# Mutating a nanobody against a bacterial toxin

The target is a bacterial toxin, or possibly one domain of it: MDFVEARALWLDEKRLVVPLETTSEERYIMIAQLRGKCWSAVYTYRNDRLRIISVRRSRDKERHRYEDDKR

The starting nanobody, numbered sequentially along its chain: QLQLVESGGGLVQPGGSLRLSCEASGFTSSNYDDAWYRQAPGKQRELVAFIFTSGSTDYADSVKGRFTISRDNAKNTVYLQMNSLRPEDTAIYYCAKIVLLSSYDLRFYWGKGTPVTVSS

This is the structural model for those sequences.
Amino acid sequence: MDFVEARALWLDEKRLVVPLETTSEERYIMIAQLRGKCWSAVYTYRNDRLRIISVRRSRDKERHRYEDDKR
Amino acid sequence: QLQLVESGGGLVQPGGSLRLSCEASGFTSSNYDDAWYRQAPGKQRELVAFIFTSGSTDYADSVKGRFTISRDNAKNTVYLQMNSLRPEDTAIYYCAKIVLLSSYDLRFYWGKGTPVTVSS
Repeated sequence: MDFVEARALWLDEKRLVVPLETTSEERYIMIAQLRGKCWSAVYTYRNDRLRIISVRRSRDKERHRYEDDKR
Repeated sequence: QLQLVESGGGLVQPGGSLRLSCEASGFTSSNYDDAWYRQAPGKQRELVAFIFTSGSTDYADSVKGRFTISRDNAKNTVYLQMNSLRPEDTAIYYCAKIVLLSSYDLRFYWGKGTPVTVSS
């Protein structure tokens, strides 16, 4: 994915954000839809700074979790 | 020092309109996005409308066709025109400038927020 487009993933109001258990830095995985495709982004947000670590197509389990989340 | 001051919030009936303004001072970067976020009681802050560095715009689905983000560079001001307001639009609205340190490393600057209440 083009990282310029990755910023648009946060417009998905139904995005699912899950904290990742890591040793030294809080990371999150966001599962979000953009233009009919489901994407998984790993990022950090701290001190008003957003760092996008990776963005890839969602795996089947991640997509199903996104589709099943109604809240 | 970069300061962002929102104005234009208030109480409005459903179907009404408001125009929010966000005036920036002390800002000199040329590589940034402008955005409006909102935070309803008990919810996380959500991106509502976005202007890329290029000037292209995008919106959350819940506001498409009703909200318009724009900027006036001569006045260092960003606007959010909100039409056909609904009770679910009730929130504190924040403007943000998002400085691109790189395409994947973003620094946020936030305004203090302006409350909008849509009630019958």

Every structure and outcome here is predicted, and none comes from measurement.

## Mutant 1

Would the Asp33Glu mutant be preferred over the starting nanobody, the first incumbent, for engaging the target?

Result: No, the incumbent is predicted to bind far better. Asp33, in the binding loop CDR1, forms a salt bridge with target Arg7. Glutamate keeps the charge and adds one carbon, yet the mutant has no reliable pose, so contacts cannot explain the drop.

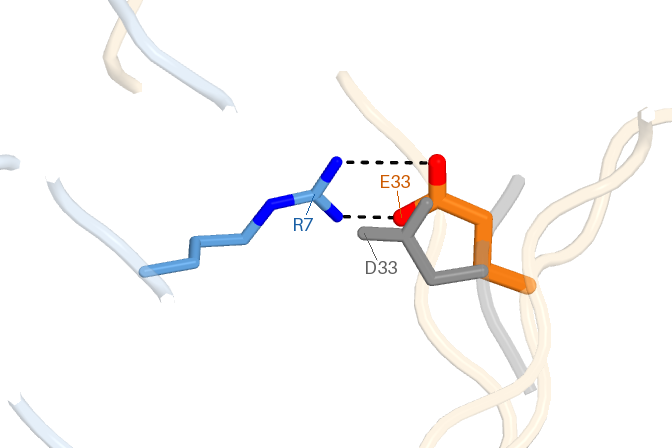
Asp33Glu beside target Arg7, with the old side chain gray, the new one orange and the target blue. The close-ups each come from a single predicted structure, whose polar contacts are dashed; the text follows the consensus of the predictions, so the two can differ.

## Mutant 2

Quick check on Asp58Tyr, Ser102Gly, Asp105Ala and Phe108Trp: gain, loss, or wash?

Result: A large predicted loss, with no trustworthy placement. In the incumbent, CDR2's Asp58 touches target Leu11. In CDR3, Ser102 has no steady partner, Asp105 pairs with target Arg49, and Phe108 lies against target Tyr45, Asp48 and Leu50. Removing the salt bridge or enlarging the ring could each hurt.

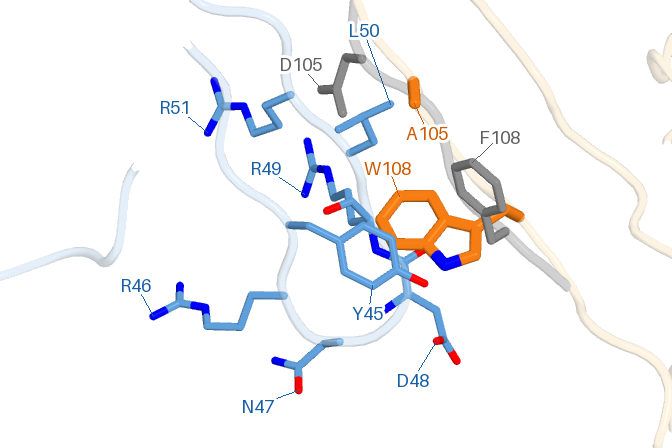
Phe108Trp and Asp105Ala, laid onto the incumbent's pose, near target Tyr45 through Arg51.

## Mutant 3

Does the mutant with Phe52Trp, Thr57Pro, Leu106Phe and Arg107Lys hold the target more tightly?

Result: Seemingly yes; predicted binding improves, and it becomes the incumbent. In CDR2, Trp52 reaches target Val4 and Glu5 as well as Arg7, while position 57 still lacks steady contact. In CDR3, Phe106 adds target Ile52 to Arg7 and Leu50. Lys107 gives up the salt bridge to target Asp48 and shifts its hydrogen bond to the backbone of target Asn47. Binder Phe50 loosens from target Arg7. Larger aromatics plausibly cover more surface, though no mutation is isolated.

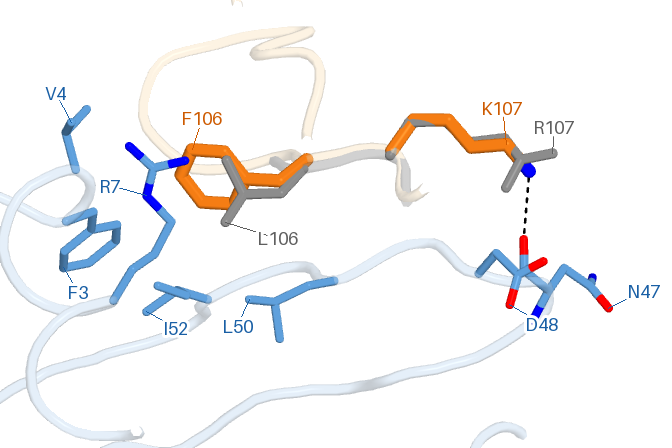
Leu106Phe and Arg107Lys with target Arg7, Asn47, Asp48, Leu50 and Ile52.

## Mutant 4

Might Asp33Glu with Val99Glu make this a weaker binder?

Result: Not weaker; predicted stronger, in fact, and both mutations are carried forward. Glu33 keeps the salt bridge to target Arg7, and CDR3 position 99 has no steady contact before or after. Since Asp33Glu alone hurts the starting design, its effect appears to depend on the surrounding sequence.

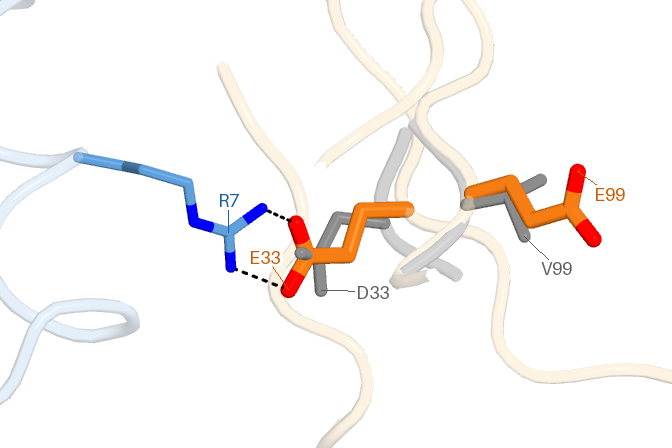
Asp33Glu and Val99Glu with target Arg7.

## Mutant 5

Would a mutant carrying Glu33Arg, Phe50Arg, Tyr104Arg and Phe108Trp be preferred over the incumbent?

Result: No, the incumbent is expected to bind far better, and the mutant's pose is uncertain. Arginines at binder positions 33 and 50 would probably repel target Arg7. CDR3 also loses the Tyr104 ring that rests on target Phe3, and gains bulk at 108.

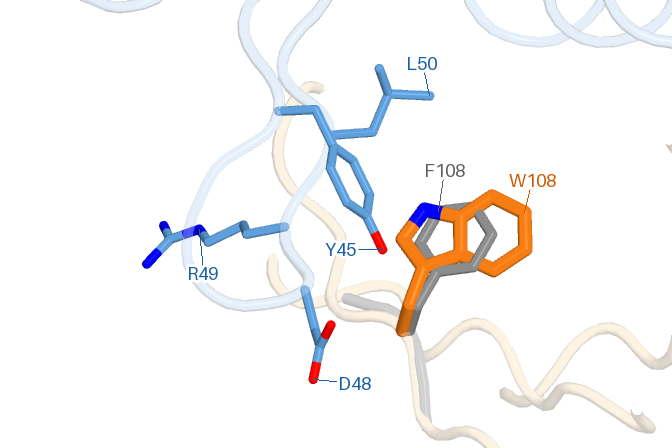
Phe108Trp, laid onto the incumbent's pose, near target Tyr45, Asp48, Arg49 and Leu50.

## Mutant 6

Tyr59Arg with Leu101Tyr: gain, loss, or wash?

Result: A large computed loss. CDR2 position 59 still grazes target Leu11, and CDR3 position 101 still leans on target Arg49. Binder Leu100 gains contact with target Arg7, while framework Ser62 loses a backbone hydrogen bond to target Glu13. These small shifts hardly explain the drop.

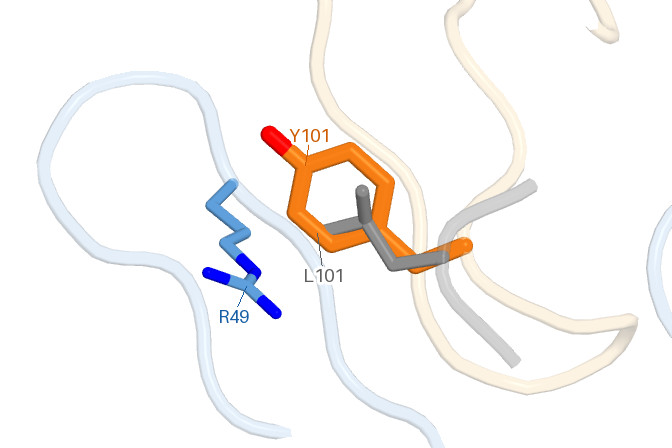
Leu101Tyr beside target Arg49.

## Mutant 7

Do Tyr59Met and Lys107Glu give a tighter hold?

Result: Seemingly not; the modelled grip loosens greatly, and no convincing complex emerges. Binder Tyr59 only brushes target Leu11, but Lys107 sits against target Asp48. Repulsion between that aspartate and the new glutamate is a plausible cause.

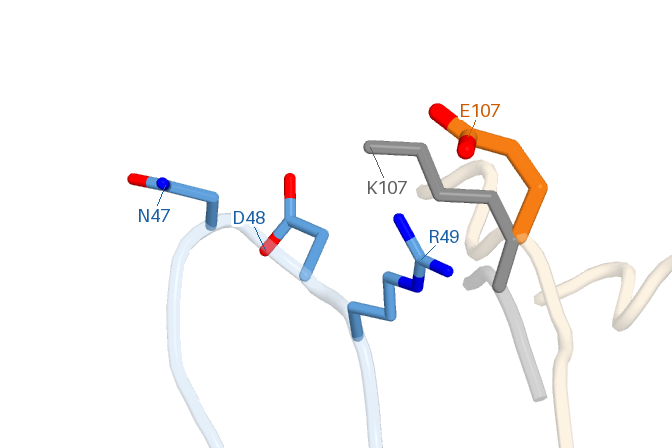
Lys107Glu, laid onto the incumbent's pose, near target Asn47, Asp48 and Arg49.

## Mutant 8

Could you tell me whether Leu101Ile weakens binding?

Result: Not weaker, just about equivalent in the prediction, so the incumbent stays. Binder Leu101 rests against target Arg49, whereas isoleucine, branching closer to the backbone, only skims it. Close packing here seems to contribute little.

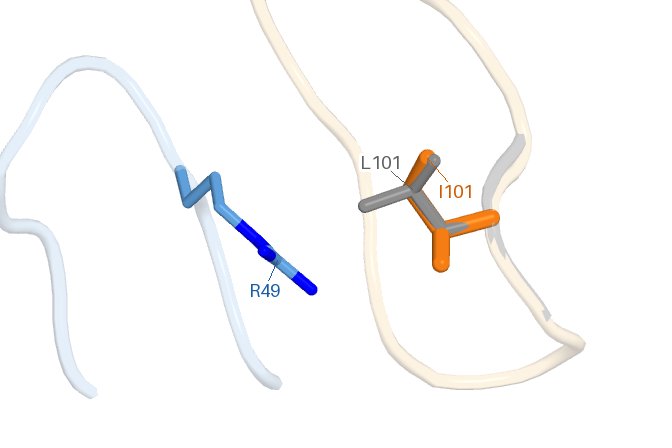
Leu101Ile beside target Arg49.

## Mutant 9

Would Glu33Asp, Thr53Ser, Phe106Leu and Phe108Trp together engage the target better?

Result: No, predicted binding is far better for the incumbent, and the mutant cannot be placed reliably. Binder position 33 stays acidic, and CDR2's Thr53 has no steady contact to lose. Likelier causes are extra bulk at 108 and removal of the Phe106 ring, which now spans target Val4, Arg7, Leu50 and Ile52.

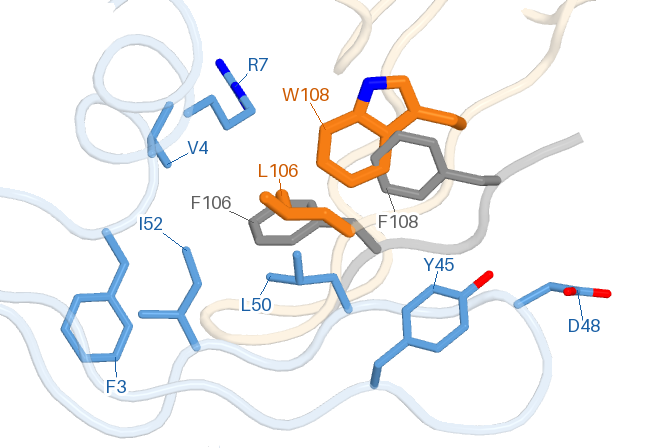
Phe106Leu and Phe108Trp with target Val4, Arg7, Tyr45, Asp48, Leu50 and Ile52.

## Mutant 10

Quick check on Glu33Gly, Tyr59Ala, Ser103Asp and Phe106Tyr: gain, loss, or wash?

Result: A large predicted loss. Binder Gly33 cannot form the salt bridge to target Arg7. Tyr106 hydrogen-bonds to that arginine but leaves target Val4, while binder positions 59 and 103 remain marginal contacts. The new bond apparently cannot replace the lost charge pair and packing.

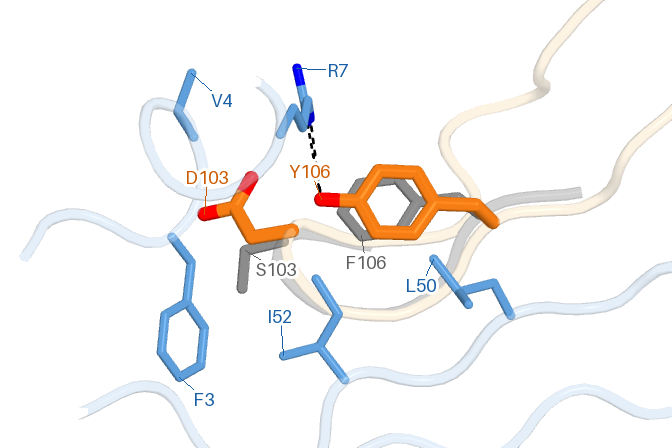
Phe106Tyr and Ser103Asp with target Phe3, Val4, Arg7, Leu50 and Ile52.

## Mutant 11

Does the Ser103Ala mutant hold on more tightly?

Result: Seemingly not; its predicted grip loosens. CDR3's Ser103 lightly touches target Phe3 and Val4, whereas alanine grazes only Phe3. Binder Phe50 gains contact with target Leu11. The serine hydroxyl may help shape the loop, but the contacts leave this open.

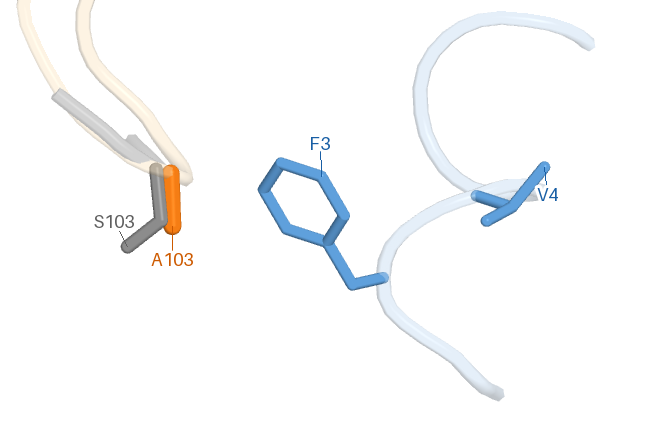
Ser103Ala beside target Phe3 and Val4.

## Mutant 12

Might Glu33Asp, Phe106Ser, Lys107Leu and Phe108Tyr make a weaker binder?

Result: Yes, it is predicted to be weaker. Binder Asp33 and Tyr108 preserve the earlier contacts, and Leu100 gains target Val4. However, Leu107 loses the hydrogen bond to target Asn47, and little Ser106 keeps only its backbone bond to target Leu50. The missing hydrophobic packing probably contributes.

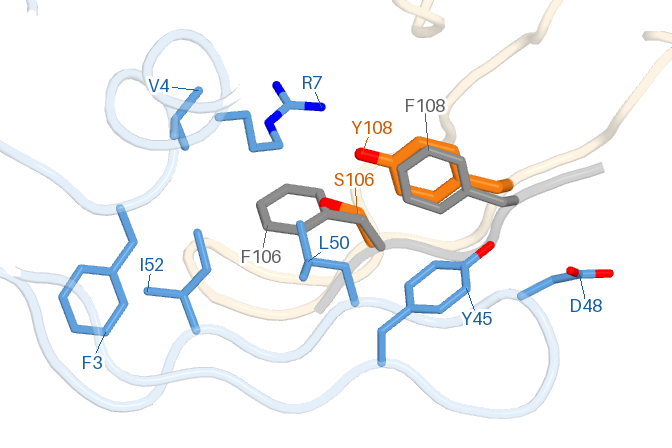
Phe106Ser and Phe108Tyr with target Val4, Arg7, Tyr45, Asp48, Leu50 and Ile52.

## Mutant 13

Would Glu33Arg with Phe108Leu be preferred over the incumbent?

Result: No, the incumbent is computed to bind far better, and the mutant finds no dependable pose. Binder Arg33 would put a like charge opposite target Arg7, and Leu108 removes the flat ring beside target Tyr45. Either could be responsible.

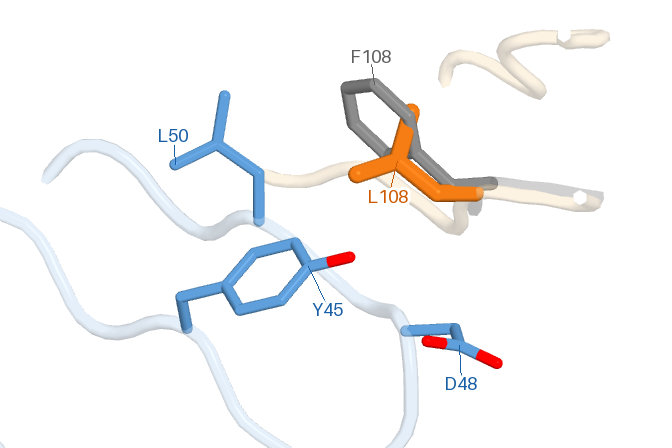
Phe108Leu, laid onto the incumbent's pose, near target Tyr45, Asp48 and Leu50.

## Mutant 14

Phe50Tyr, Tyr59Leu, Ser103Thr and Lys107Leu: gain, loss, or wash?

Result: A predicted loss. CDR2's Tyr50 gains a hydrogen bond to target Arg7, Thr103 settles against target Val4, and position 59 stays peripheral. Leu107 trades the hydrogen bond to target Asn47 for contact with Arg49, while binder Trp52 leaves target Val4 and Glu5. The lost contacts may outweigh the new ones.

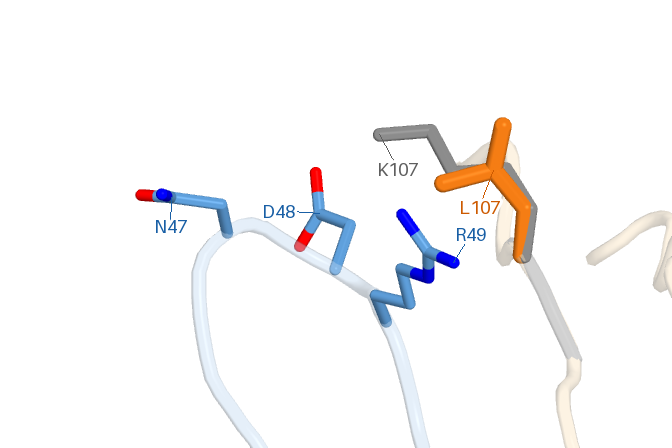
Lys107Leu with target Asn47, Asp48 and Arg49.

## Mutant 15

Do Asp58Lys, Leu100Trp, Leu101Phe and Phe108Leu tighten the hold?

Result: Seemingly not; the expected grip is far looser, and the pose is unresolved. The mutations reverse a charge beside target Leu11, add CDR3 bulk near target Arg7 and Arg49, and remove the ring beside target Tyr45. Their effects cannot be separated.

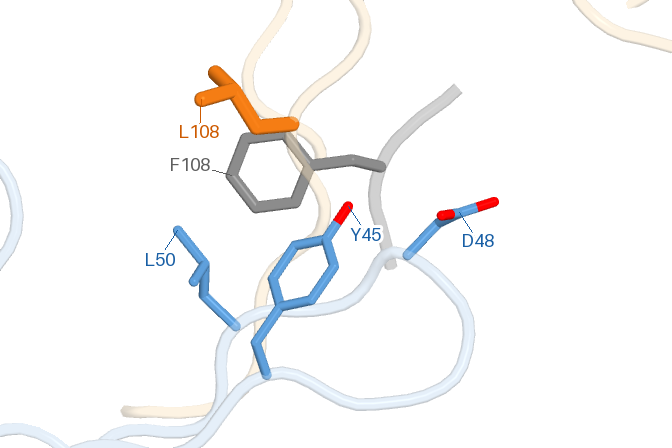
Phe108Leu with target Tyr45, Asp48 and Leu50.

## Mutant 16

Could you tell me whether Phe108His weakens binding?

Result: Not weaker; it is predicted to be stronger and becomes the incumbent. Binder His108 leaves target Leu50 but keeps Tyr45 and Asp48, including the backbone bond to Asp48. Binder Lys107 gains contact with target Arg49. A smaller, polar ring may better suit this partly acidic patch.

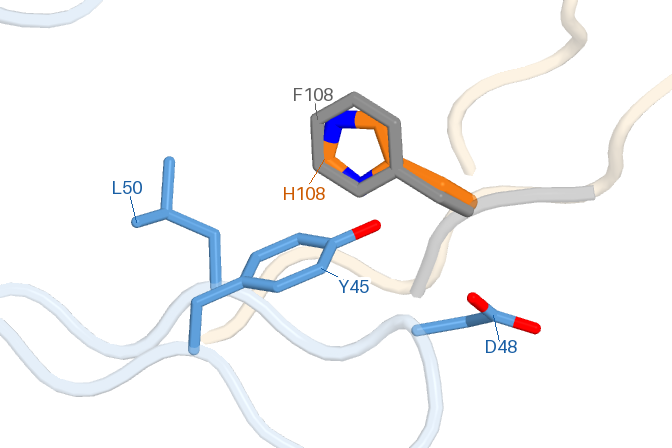
Phe108His with target Tyr45, Asp48 and Leu50.

## Mutant 17

Would the Phe106Leu mutant be preferred for engaging the target?

Result: No, the incumbent is predicted to bind far better. Leucine keeps target Arg7 and Leu50 but loses Val4 and Ile52, and binder Lys107 slips off target Arg49. New contacts from binder Trp52, His108 and Trp110 do not compensate. This single mutation isolates the value of Phe106, whose ring probably bridges the target's helix and strand.

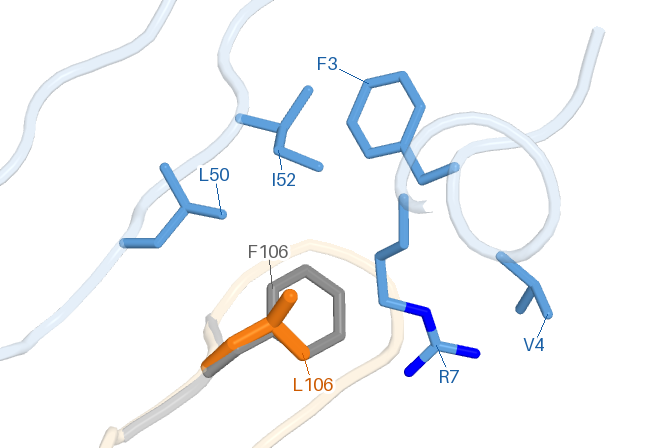
Phe106Leu with target Phe3, Val4, Arg7, Leu50 and Ile52.

## What does this target want from a binder?

Mutant 16 is the best design, predicted to bind far better than the start. It carries Asp33Glu, Phe52Trp, Thr57Pro, Val99Glu, Leu106Phe, Arg107Lys and Phe108His.

Its sequence: QLQLVESGGGLVQPGGSLRLSCEASGFTSSNYEDAWYRQAPGKQRELVAFIWTSGSPDYADSVKGRFTISRDNAKNTVYLQMNSLRPEDTAIYYCAKIELLSSYDFKHYWGKGTPVTVSS

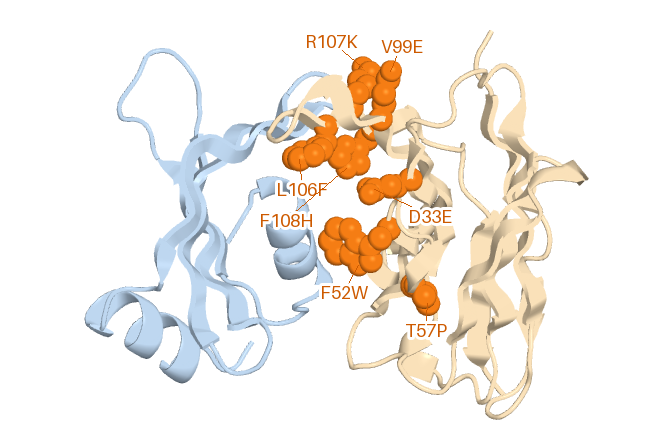
The final complex, with the target pale blue, the binder pale orange and mutated side chains as orange spheres.

The predictions favor a CDR3 that runs along the target's strand and adjoining loop, with backbone bonds from binder positions 104, 106 and 108 to target Ile52, Leu50 and Asp48. The clearest side-chain preferences are phenylalanine over leucine at 106, histidine over phenylalanine at 108, and serine over alanine at 103.

The favored design also meets target Arg7, Arg15 and Arg49 with acids at binder positions 33, 46 and 105. Binder Trp52, Tyr104, Phe50 and framework Leu47 cover the target's helix, while binder Arg38 and Ser62 engage target Glu13.

Changes to avoid, though seen only in combinations, include arginine or glycine at 33, glutamate at 107, and tryptophan or leucine at 108. Even a conservative swap needs checking in context, as Asp33Glu shows.